Client: What chemical problem does this site pose? The target is a C-type lectin domain-containing protein from Cypriniformes, and the binder is a nanobody.

Target sequence: MLILAGLFWSSSALSRPYHYINVRMSWPETQSYCRERFTDLATVDSMDDVNRLVNIVDAGYSGSVWIGLKRGTQKRWGWSNGENTTSQYYNWASGQPNEDGDCVSSYSGSWYDMPCNHLRYFTCYSGNTAYLIRSAKTWSDAQSFCRQHYTDLPTIHNSVQNNQINQILLSGYYIWIGLFLHSWEWSDKWILFFRHWAAGQPSQSSGSGDCVGMSKTNSGRWAQYSCDLQSPFICHG

Starting nanobody: QVQLQESGGGLVQPGGSLRLSCAASGSVSDIREMGWYRQPPGKQREWVATIEIGGDTFYADSVKGRFAISRDNAKNTVYLQMNDLKPEDTAVYYCNAYTPAGHSWGQGTQVTVSS

Predicted structure:
Amino acid sequence: MLILAGLFWSSSALSRPYHYINVRMSWPETQSYCRERFTDLATVDSMDDVNRLVNIVDAGYSGSVWIGLKRGTQKRWGWSNGENTTSQYYNWASGQPNEDGDCVSSYSGSWYDMPCNHLRYFTCYSGNTAYLIRSAKTWSDAQSFCRQHYTDLPTIHNSVQNNQINQILLSGYYIWIGLFLHSWEWSDKWILFFRHWAAGQPSQSSGSGDCVGMSKTNSGRWAQYSCDLQSPFICHG
Amino acid sequence: QVQLQESGGGLVQPGGSLRLSCAASGSVSDIREMGWYRQPPGKQREWVATIEIGGDTFYADSVKGRFAISRDNAKNTVYLQMNDLKPEDTAVYYCNAYTPAGHSWGQGTQVTVSS
């Protein structure tokens, strides 16, 4: 029988030591501090990570703490399943993307960028099969639903796959697919797969801030802030 | 080239009702969905409600159960029935139509909920 064969090794390999630093600094200062003394500002990649972060923040502290998430200087289209934009296949409708939003819907097989917080029906992939879900959700909630009940929101590599999805789409509706505009980056360059944004975050308006804090009193949820805000922070490493 | 004209805004007491109207003209056959947004004082514009061409309606959590969006296809008009109004519903309300060419917006109509 497996003794210690990976029983908590995978947990330990996926768990990074977190260090709560109760000194107020701007986000760039906290990044430098963490890189000098540890590895980097904290990366959060699971609910286990969220729970560990929440547990190390001082019990009486009700503000936000910096984590390693920051808006990148370059936006790139990416798929929910973690594939980067190396795929050369897109099926944008004429005049799209038009900067309407950071999430992508399909209308009869043609793609439109749209605000991620709107409620839309969506599709989920499982294996090579797409399923239409007639329960309207935001893009993030649709992603969570697909990851929980299927595999993920669809990744579409070619016209054959796009046509297969189009066969199940509801005519006259914009339907979420797995494409989104990737504008947030972890300081340590870890892939942005896991998301734990607070309600209404990230804001669709400019000027809301380029750096991300976590709130213990809001279940470890993330919100954007001005990078100049001085706040306690969490390092990993 | 869809043109939108809102009407029906005004001052109302808490708990009251208003009905907003949005008449669409121009290339109305291009419209794929219509909806309402609002911009509260000092805040960013936020989505309120959508009606799809197929008739399904969707609402932001803050208005669900109190607001109802509907459409009269013969008049190319969308309505927002707002019931049980609260001071936090105070905003400029904008009608929106989405077409393949993008969004078309009305000029906005002010709704003020105050005693």
């Amino acid at each position: 029988m497996l003794i210690l064969a990976g029983l908590f090794w995978s947990s330990s390999a996926l768990s990074r030591p977190y260090h709560y630093i109760n000194v107020r600094m701007s986000w760039p200062e906290t990044q430098s501090y963490c890189r000098e003394r540890f590895t980097d500002l904290a990366t959060v990649d699971s609910m286990d990570d969220v729970n560990r972060l929440v547990n190390i923040v001082d019990a009486g502290y009700s503000g936000s703490v910096w984590i390693g998430l920051k808006r990148g200087t370059q936006k790139r289209w990416g798929w929910s399943n973690g594939e980067n934009t190396t795929s050369q296949y897109y099926n944008w409708a004429s005049g799209q993307p038009n900067e309407d939003g950071d999430c992508v819907s399909s209308y009869s097989g043609s793609w439109y960028d749209m605000p991620c917080n709107h409620l839309r029906y969506f599709t989920c992939y499982s294996g090579n099969t797409a399923y239409l879900i007639r329960s309207a959700k935001t893009w993030s909630d649709a992603q969570s639903f697909c990851r929980q009940h299927y595999t993920d929101l669809p990744t579409i590599h070619n016209s054959v796959q796009n046509n297969q999805i189009n066969q199940i789409l509801l005519s006259g509706y914009y339907i979420w697919i797995g494409l989104f505009l990737h504008s947030w980056e972890w300081s340590d360059k870890w892939i942005l797969f896991f998301r734990h944004w607070a309600a209404g975050q990230p804001s669709q308006s400019s000027g809301s801030g380029d750096c991300v804090g976590m709130s213990k009193t809001n279940s470890g949820r993330w919100a954007q802030y001005s990078c100049d805000l001085q706040s306690p922070f969490i390092c990993h490493g | 080239q869809v043109q939108l004209q809102e009407s029906g805004g005004g001052l109302v007491q808490p708990g009251g009702s208003l009905r907003l109207s949005c008449a669409a003209s121009g290339s109305v056959s291009d419209i794929r969905e219509m909806g309402w947004y609002r911009q509260p004082p000092g805040k960013q514009r936020e989505w309120v409600a959508t009606i799809e061409i197929g008739g399904d309606t969707f609402y932001a959590d803050s208005v669900k159960g109190r607001f109802a969006i509907s459409r009269d296809n013969a008049k190319n008009t969308v309505y927002l029935q707002m019931n049980d109004l609260k001071p936090e519903d105070t905003a400029v309300y904008y009608c929106n139509a989405y077409t393949p060419a993008g969004h078309s917006w009305g000029q906005g109509t002010q709704v003020t909920v105050s005693s």

Consultant: The site, mostly loops, mixes tyrosines and hydrophobic side chains with charges of both signs. A binder has to cover the greasy surfaces while finding partners for the polar groups it shields from water. All structures and binding effects here are inferred by computation, not observed. Numbering runs sequentially along each chain, with no antibody scheme.

Client: How does Arg32 to Phe, in CDR1, fare in round one?

Consultant: It ranks far worse than the start, our incumbent. Arg32 lies against target Tyr107 and Tyr174 and hydrogen-bonds to Tyr112 and Tyr174. The variant cannot be placed reliably. Phenylalanine cannot make those bonds, which may matter in this version of the interface.

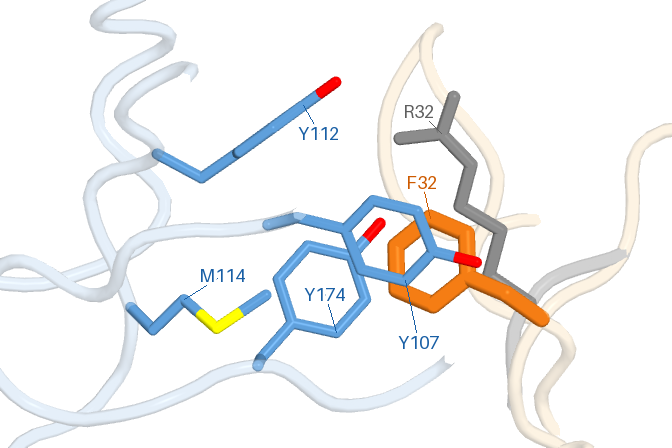
Arg32 (gray) to Phe (orange), overlaid on the earlier pose, with target Tyr107, Tyr112 and Tyr174 in blue. In every panel, a dashed line is a polar contact in that particular model; the description keeps to bonds found in a majority of the models.

Client: What about Asp30 to Ser, also in CDR1?

Consultant: The ranking hardly moves, so the incumbent stays. Neither residue keeps a steady contact with the target, which suggests this charge contributes little.

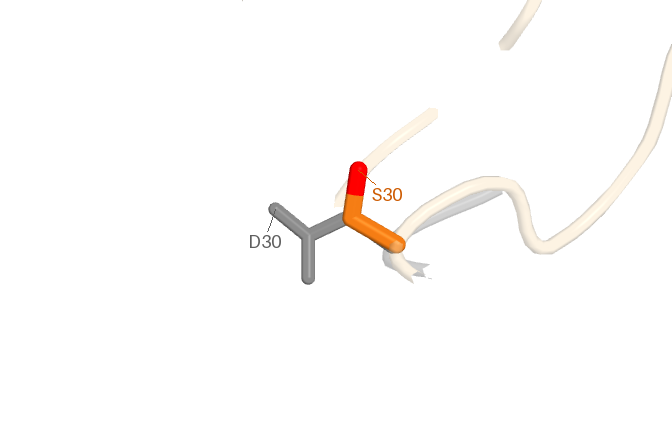
Asp30 to Ser, with no target residue near enough to draw.

Client: And Tyr98 to His, in CDR3?

Consultant: That comes out behind in the prediction and is dropped. Tyrosine rests against target Tyr112, Met114 and Tyr174, while histidine keeps only the latter two. The smaller ring probably covers less surface and offers nothing in return.

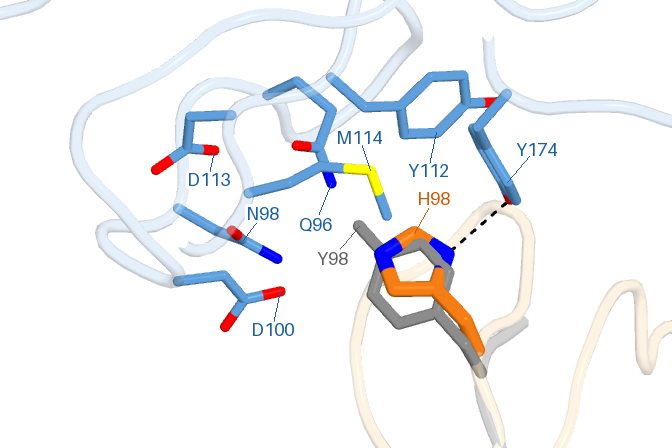
Tyr98 to His, near target Tyr112, Met114 and Tyr174.

Client: Round four takes Asp56 to Pro, in CDR2. What happens?

Consultant: It is expected to be a far weaker binder, so Asp56 stays. The aspartate forms a salt bridge with target Arg134 and both touches and hydrogen-bonds to Tyr121 and Tyr173. With proline, no convincing complex emerges. Losing the carboxylate is a likely cause, though proline could also distort the loop.

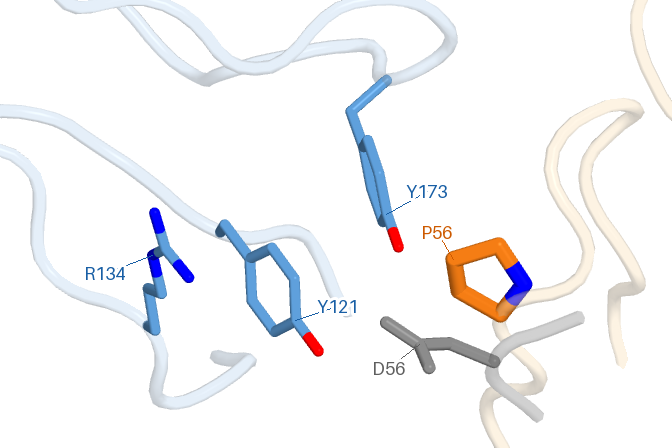
Asp56 to Pro, with target Tyr121, Arg134 and Tyr173.

Client: What does His103 to Gln do in CDR3?

Consultant: It comes out about level and is not kept. Both side chains touch and hydrogen-bond to target Asp100, so the amide seems an adequate stand-in. Binder Tyr98 also loses contact with target Tyr112, suggesting that this loss alone does not explain round three.

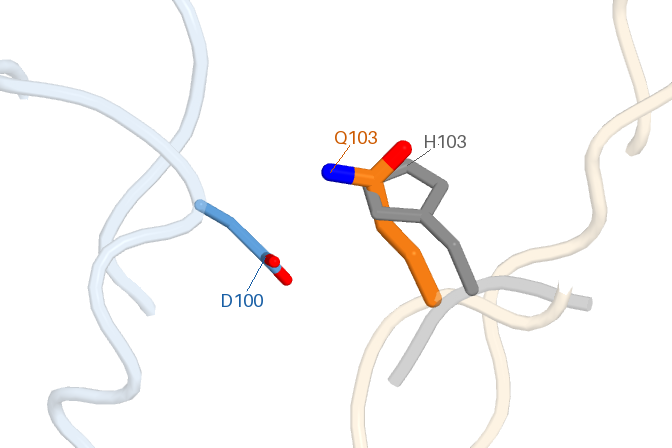
His103 to Gln, beside target Asp100.

Client: How about Phe58 to Leu, in CDR2?

Consultant: The variant falls far behind in the prediction and is discarded. Phe58 sits on a patch formed by target Leu119, Tyr121 and Ala136, whereas the leucine variant has no dependable pose. Hydrophobicity alone appears insufficient, and the patch may need a broad, flat ring.

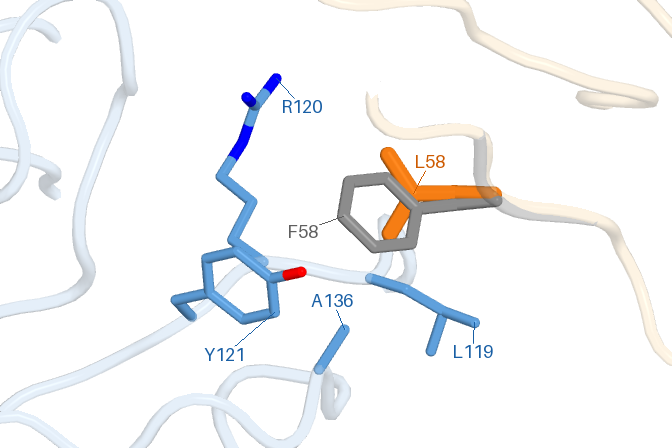
Phe58 to Leu, overlaid on the earlier pose, with target Leu119, Tyr121 and Ala136.

Client: And Arg32 to Tyr?

Consultant: It ranks far worse, leaving the incumbent in place. The binding geometry becomes uncertain, so there are no new contacts to interpret. In this background, even a ring with a hydroxyl apparently cannot replace arginine's hydrogen bonds to target Tyr112 and Tyr174.

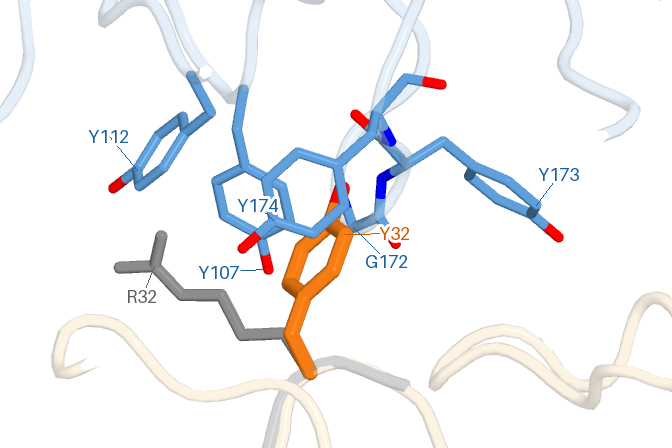
Arg32 to Tyr, overlaid on the earlier pose, with target Tyr107, Tyr112 and Tyr174.

Client: Round eight takes Tyr98 to Arg. How does it compare?

Consultant: It ranks better and becomes the incumbent. Arginine gives up contact with target Tyr112 but still lies against Met114 and Tyr174, and it adds a salt bridge to Asp100. Its long chain can pack while its tip pairs with an acid. That pairing seems to outweigh any repulsion from target Arg120 nearby.

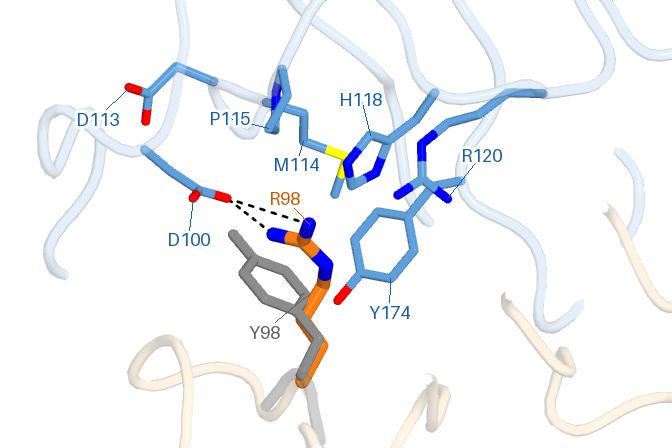
Tyr98 to Arg, among target Asp100, Met114, Arg120 and Tyr174.

Client: With Arg98 in place, what does His103 to Gln do?

Consultant: Again the ranking is essentially unchanged, and histidine stays. Glutamine retains the hydrogen bond to target Asp100 but no longer packs against it, so that packing looks dispensable.

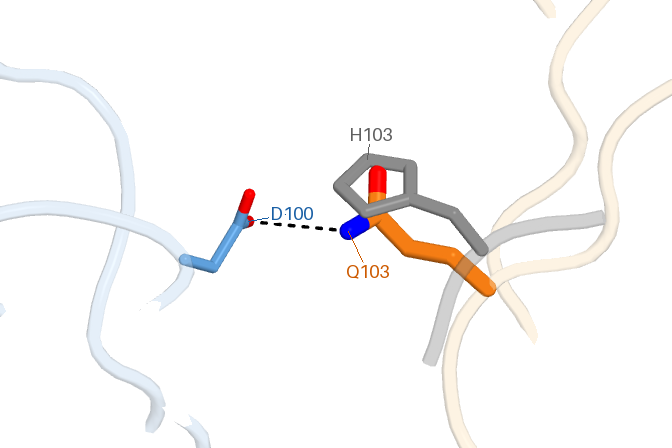
His103 to Gln in round nine, with target Asp100.

Client: What about the binder's Pro100 to Phe, in CDR3?

Consultant: That is expected to be a much weaker binder and is not adopted. Proline only grazes target Ser94, Gln96 and Tyr112, while phenylalanine settles against Tyr107 and Tyr112. Elsewhere, binder Gln44 gains a hydrogen bond to target Ser203, and binder Arg32 loses its bond to Tyr174. These contacts do not explain so large a drop, though proline may help shape the loop.

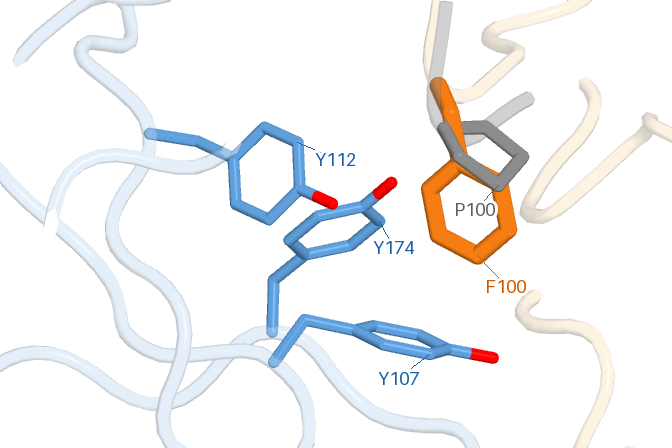
Pro100 to Phe, with target Tyr107, Tyr112 and Tyr174.

Client: And Arg98 to Gly?

Consultant: It comes out far behind in the prediction, so Arg98 is retained. The complex can no longer be modelled with confidence. Glycine has no side chain to pair with target Asp100 or cover Met114 and Tyr174, and it may loosen CDR3 as well.

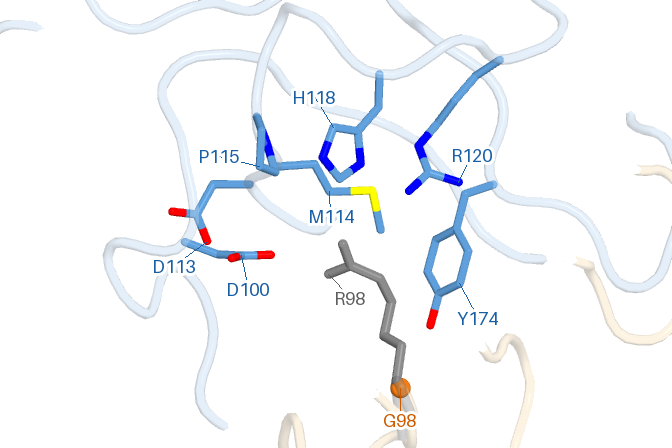
Arg98 to Gly, overlaid on the earlier pose, with target Asp100, Met114 and Tyr174.

Client: How does Gly102 to Pro fare, in the same loop?

Consultant: It roughly ties with the incumbent, which stays. Either residue merely brushes target Asn98, and this peripheral position seems to tolerate a stiffer backbone.

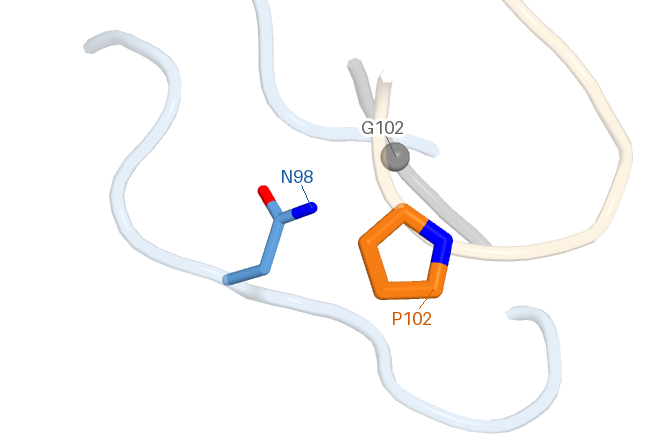
Gly102 to Pro, near target Asn98.

Client: Round thirteen takes Ile53 to Gly, in CDR2. What follows?

Consultant: It is expected to be a stronger binder and takes over as the incumbent. Isoleucine leans on target Gly172. Without that side chain, binder Gly53 and Gly54 both make backbone-to-backbone hydrogen bonds with Gly172, and binder Gly54 and Asp56 gain backbone hydrogen bonds to target Tyr173. Less bulk and more backbone freedom probably let the loop fit closer, outweighing the hydrogen bond that binder Arg32 loses to Tyr174.

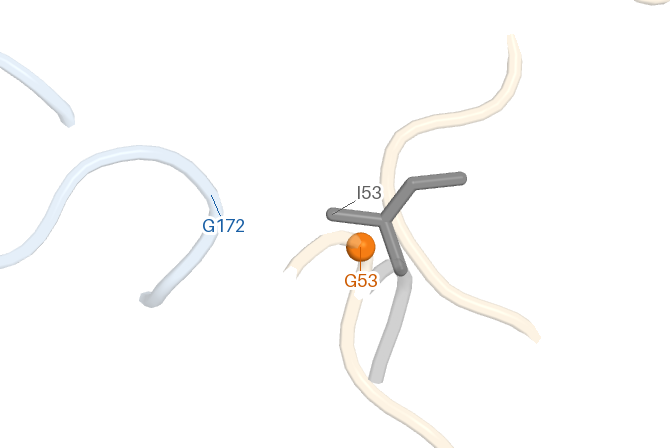
Ile53 to Gly, beside target Gly172.

Client: And Arg32 to Phe on this incumbent?

Consultant: It ranks about the same, so arginine stays. Phenylalanine preserves the packing against target Tyr107 and Tyr174 while losing the hydrogen bond to Tyr112. The same substitution ranks far worse in round one, so the contacts that come with Arg98 and Gly53 may make the pose less reliant on Arg32.

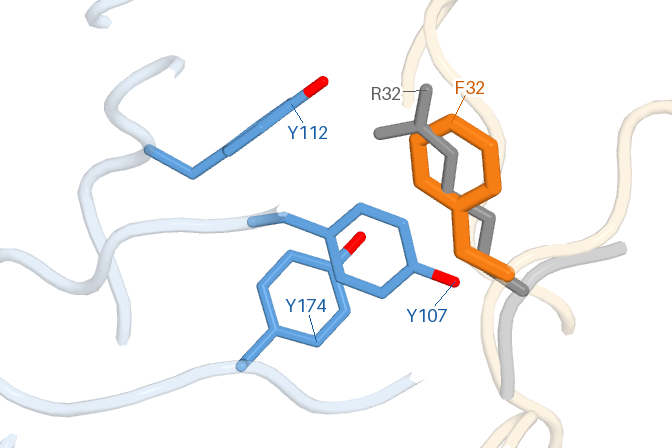
Arg32 to Phe in round fourteen, with target Tyr107, Tyr112 and Tyr174.

Client: Which design is best overall?

Consultant: The one carrying Tyr98 to Arg and Ile53 to Gly. It ranks far better than the start, and its interface is predicted with confidence.

Final nanobody: QVQLQESGGGLVQPGGSLRLSCAASGSVSDIREMGWYRQPPGKQREWVATIEGGGDTFYADSVKGRFAISRDNAKNTVYLQMNDLKPEDTAVYYCNARTPAGHSWGQGTQVTVSS

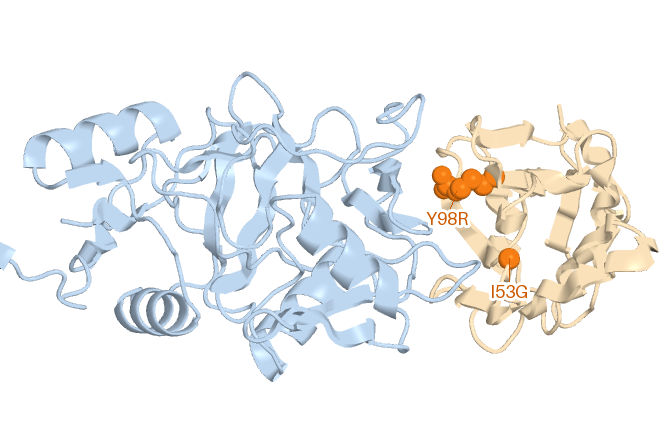
The final complex, with the target pale blue, the binder pale orange and the substitutions Ile53 to Gly and Tyr98 to Arg as orange spheres.

Client: So what does this target want from a binder?

Consultant: The predictions favor matched charges set among packed surfaces. Binder position 98 does best with a long, positive side chain that reaches target Asp100 while covering Met114 and Tyr174. In CDR2, they favor an acid at 56 for target Arg134 and the neighboring tyrosines, an aromatic ring at 58, and glycine at 53 so the backbone can bond to target Gly172. Position 103 accepts histidine or glutamine as a hydrogen-bond partner.

Binder Glu33 and Glu52 pair with target Arg120, and framework Tyr37 and Trp47 cover target His118, although no round tests them.

The predictions argue against proline at 56, leucine at 58, histidine or glycine at 98, and phenylalanine at 100, despite its added packing. Arginine is the safer choice at 32, where phenylalanine is tolerated only in the design with added contacts elsewhere.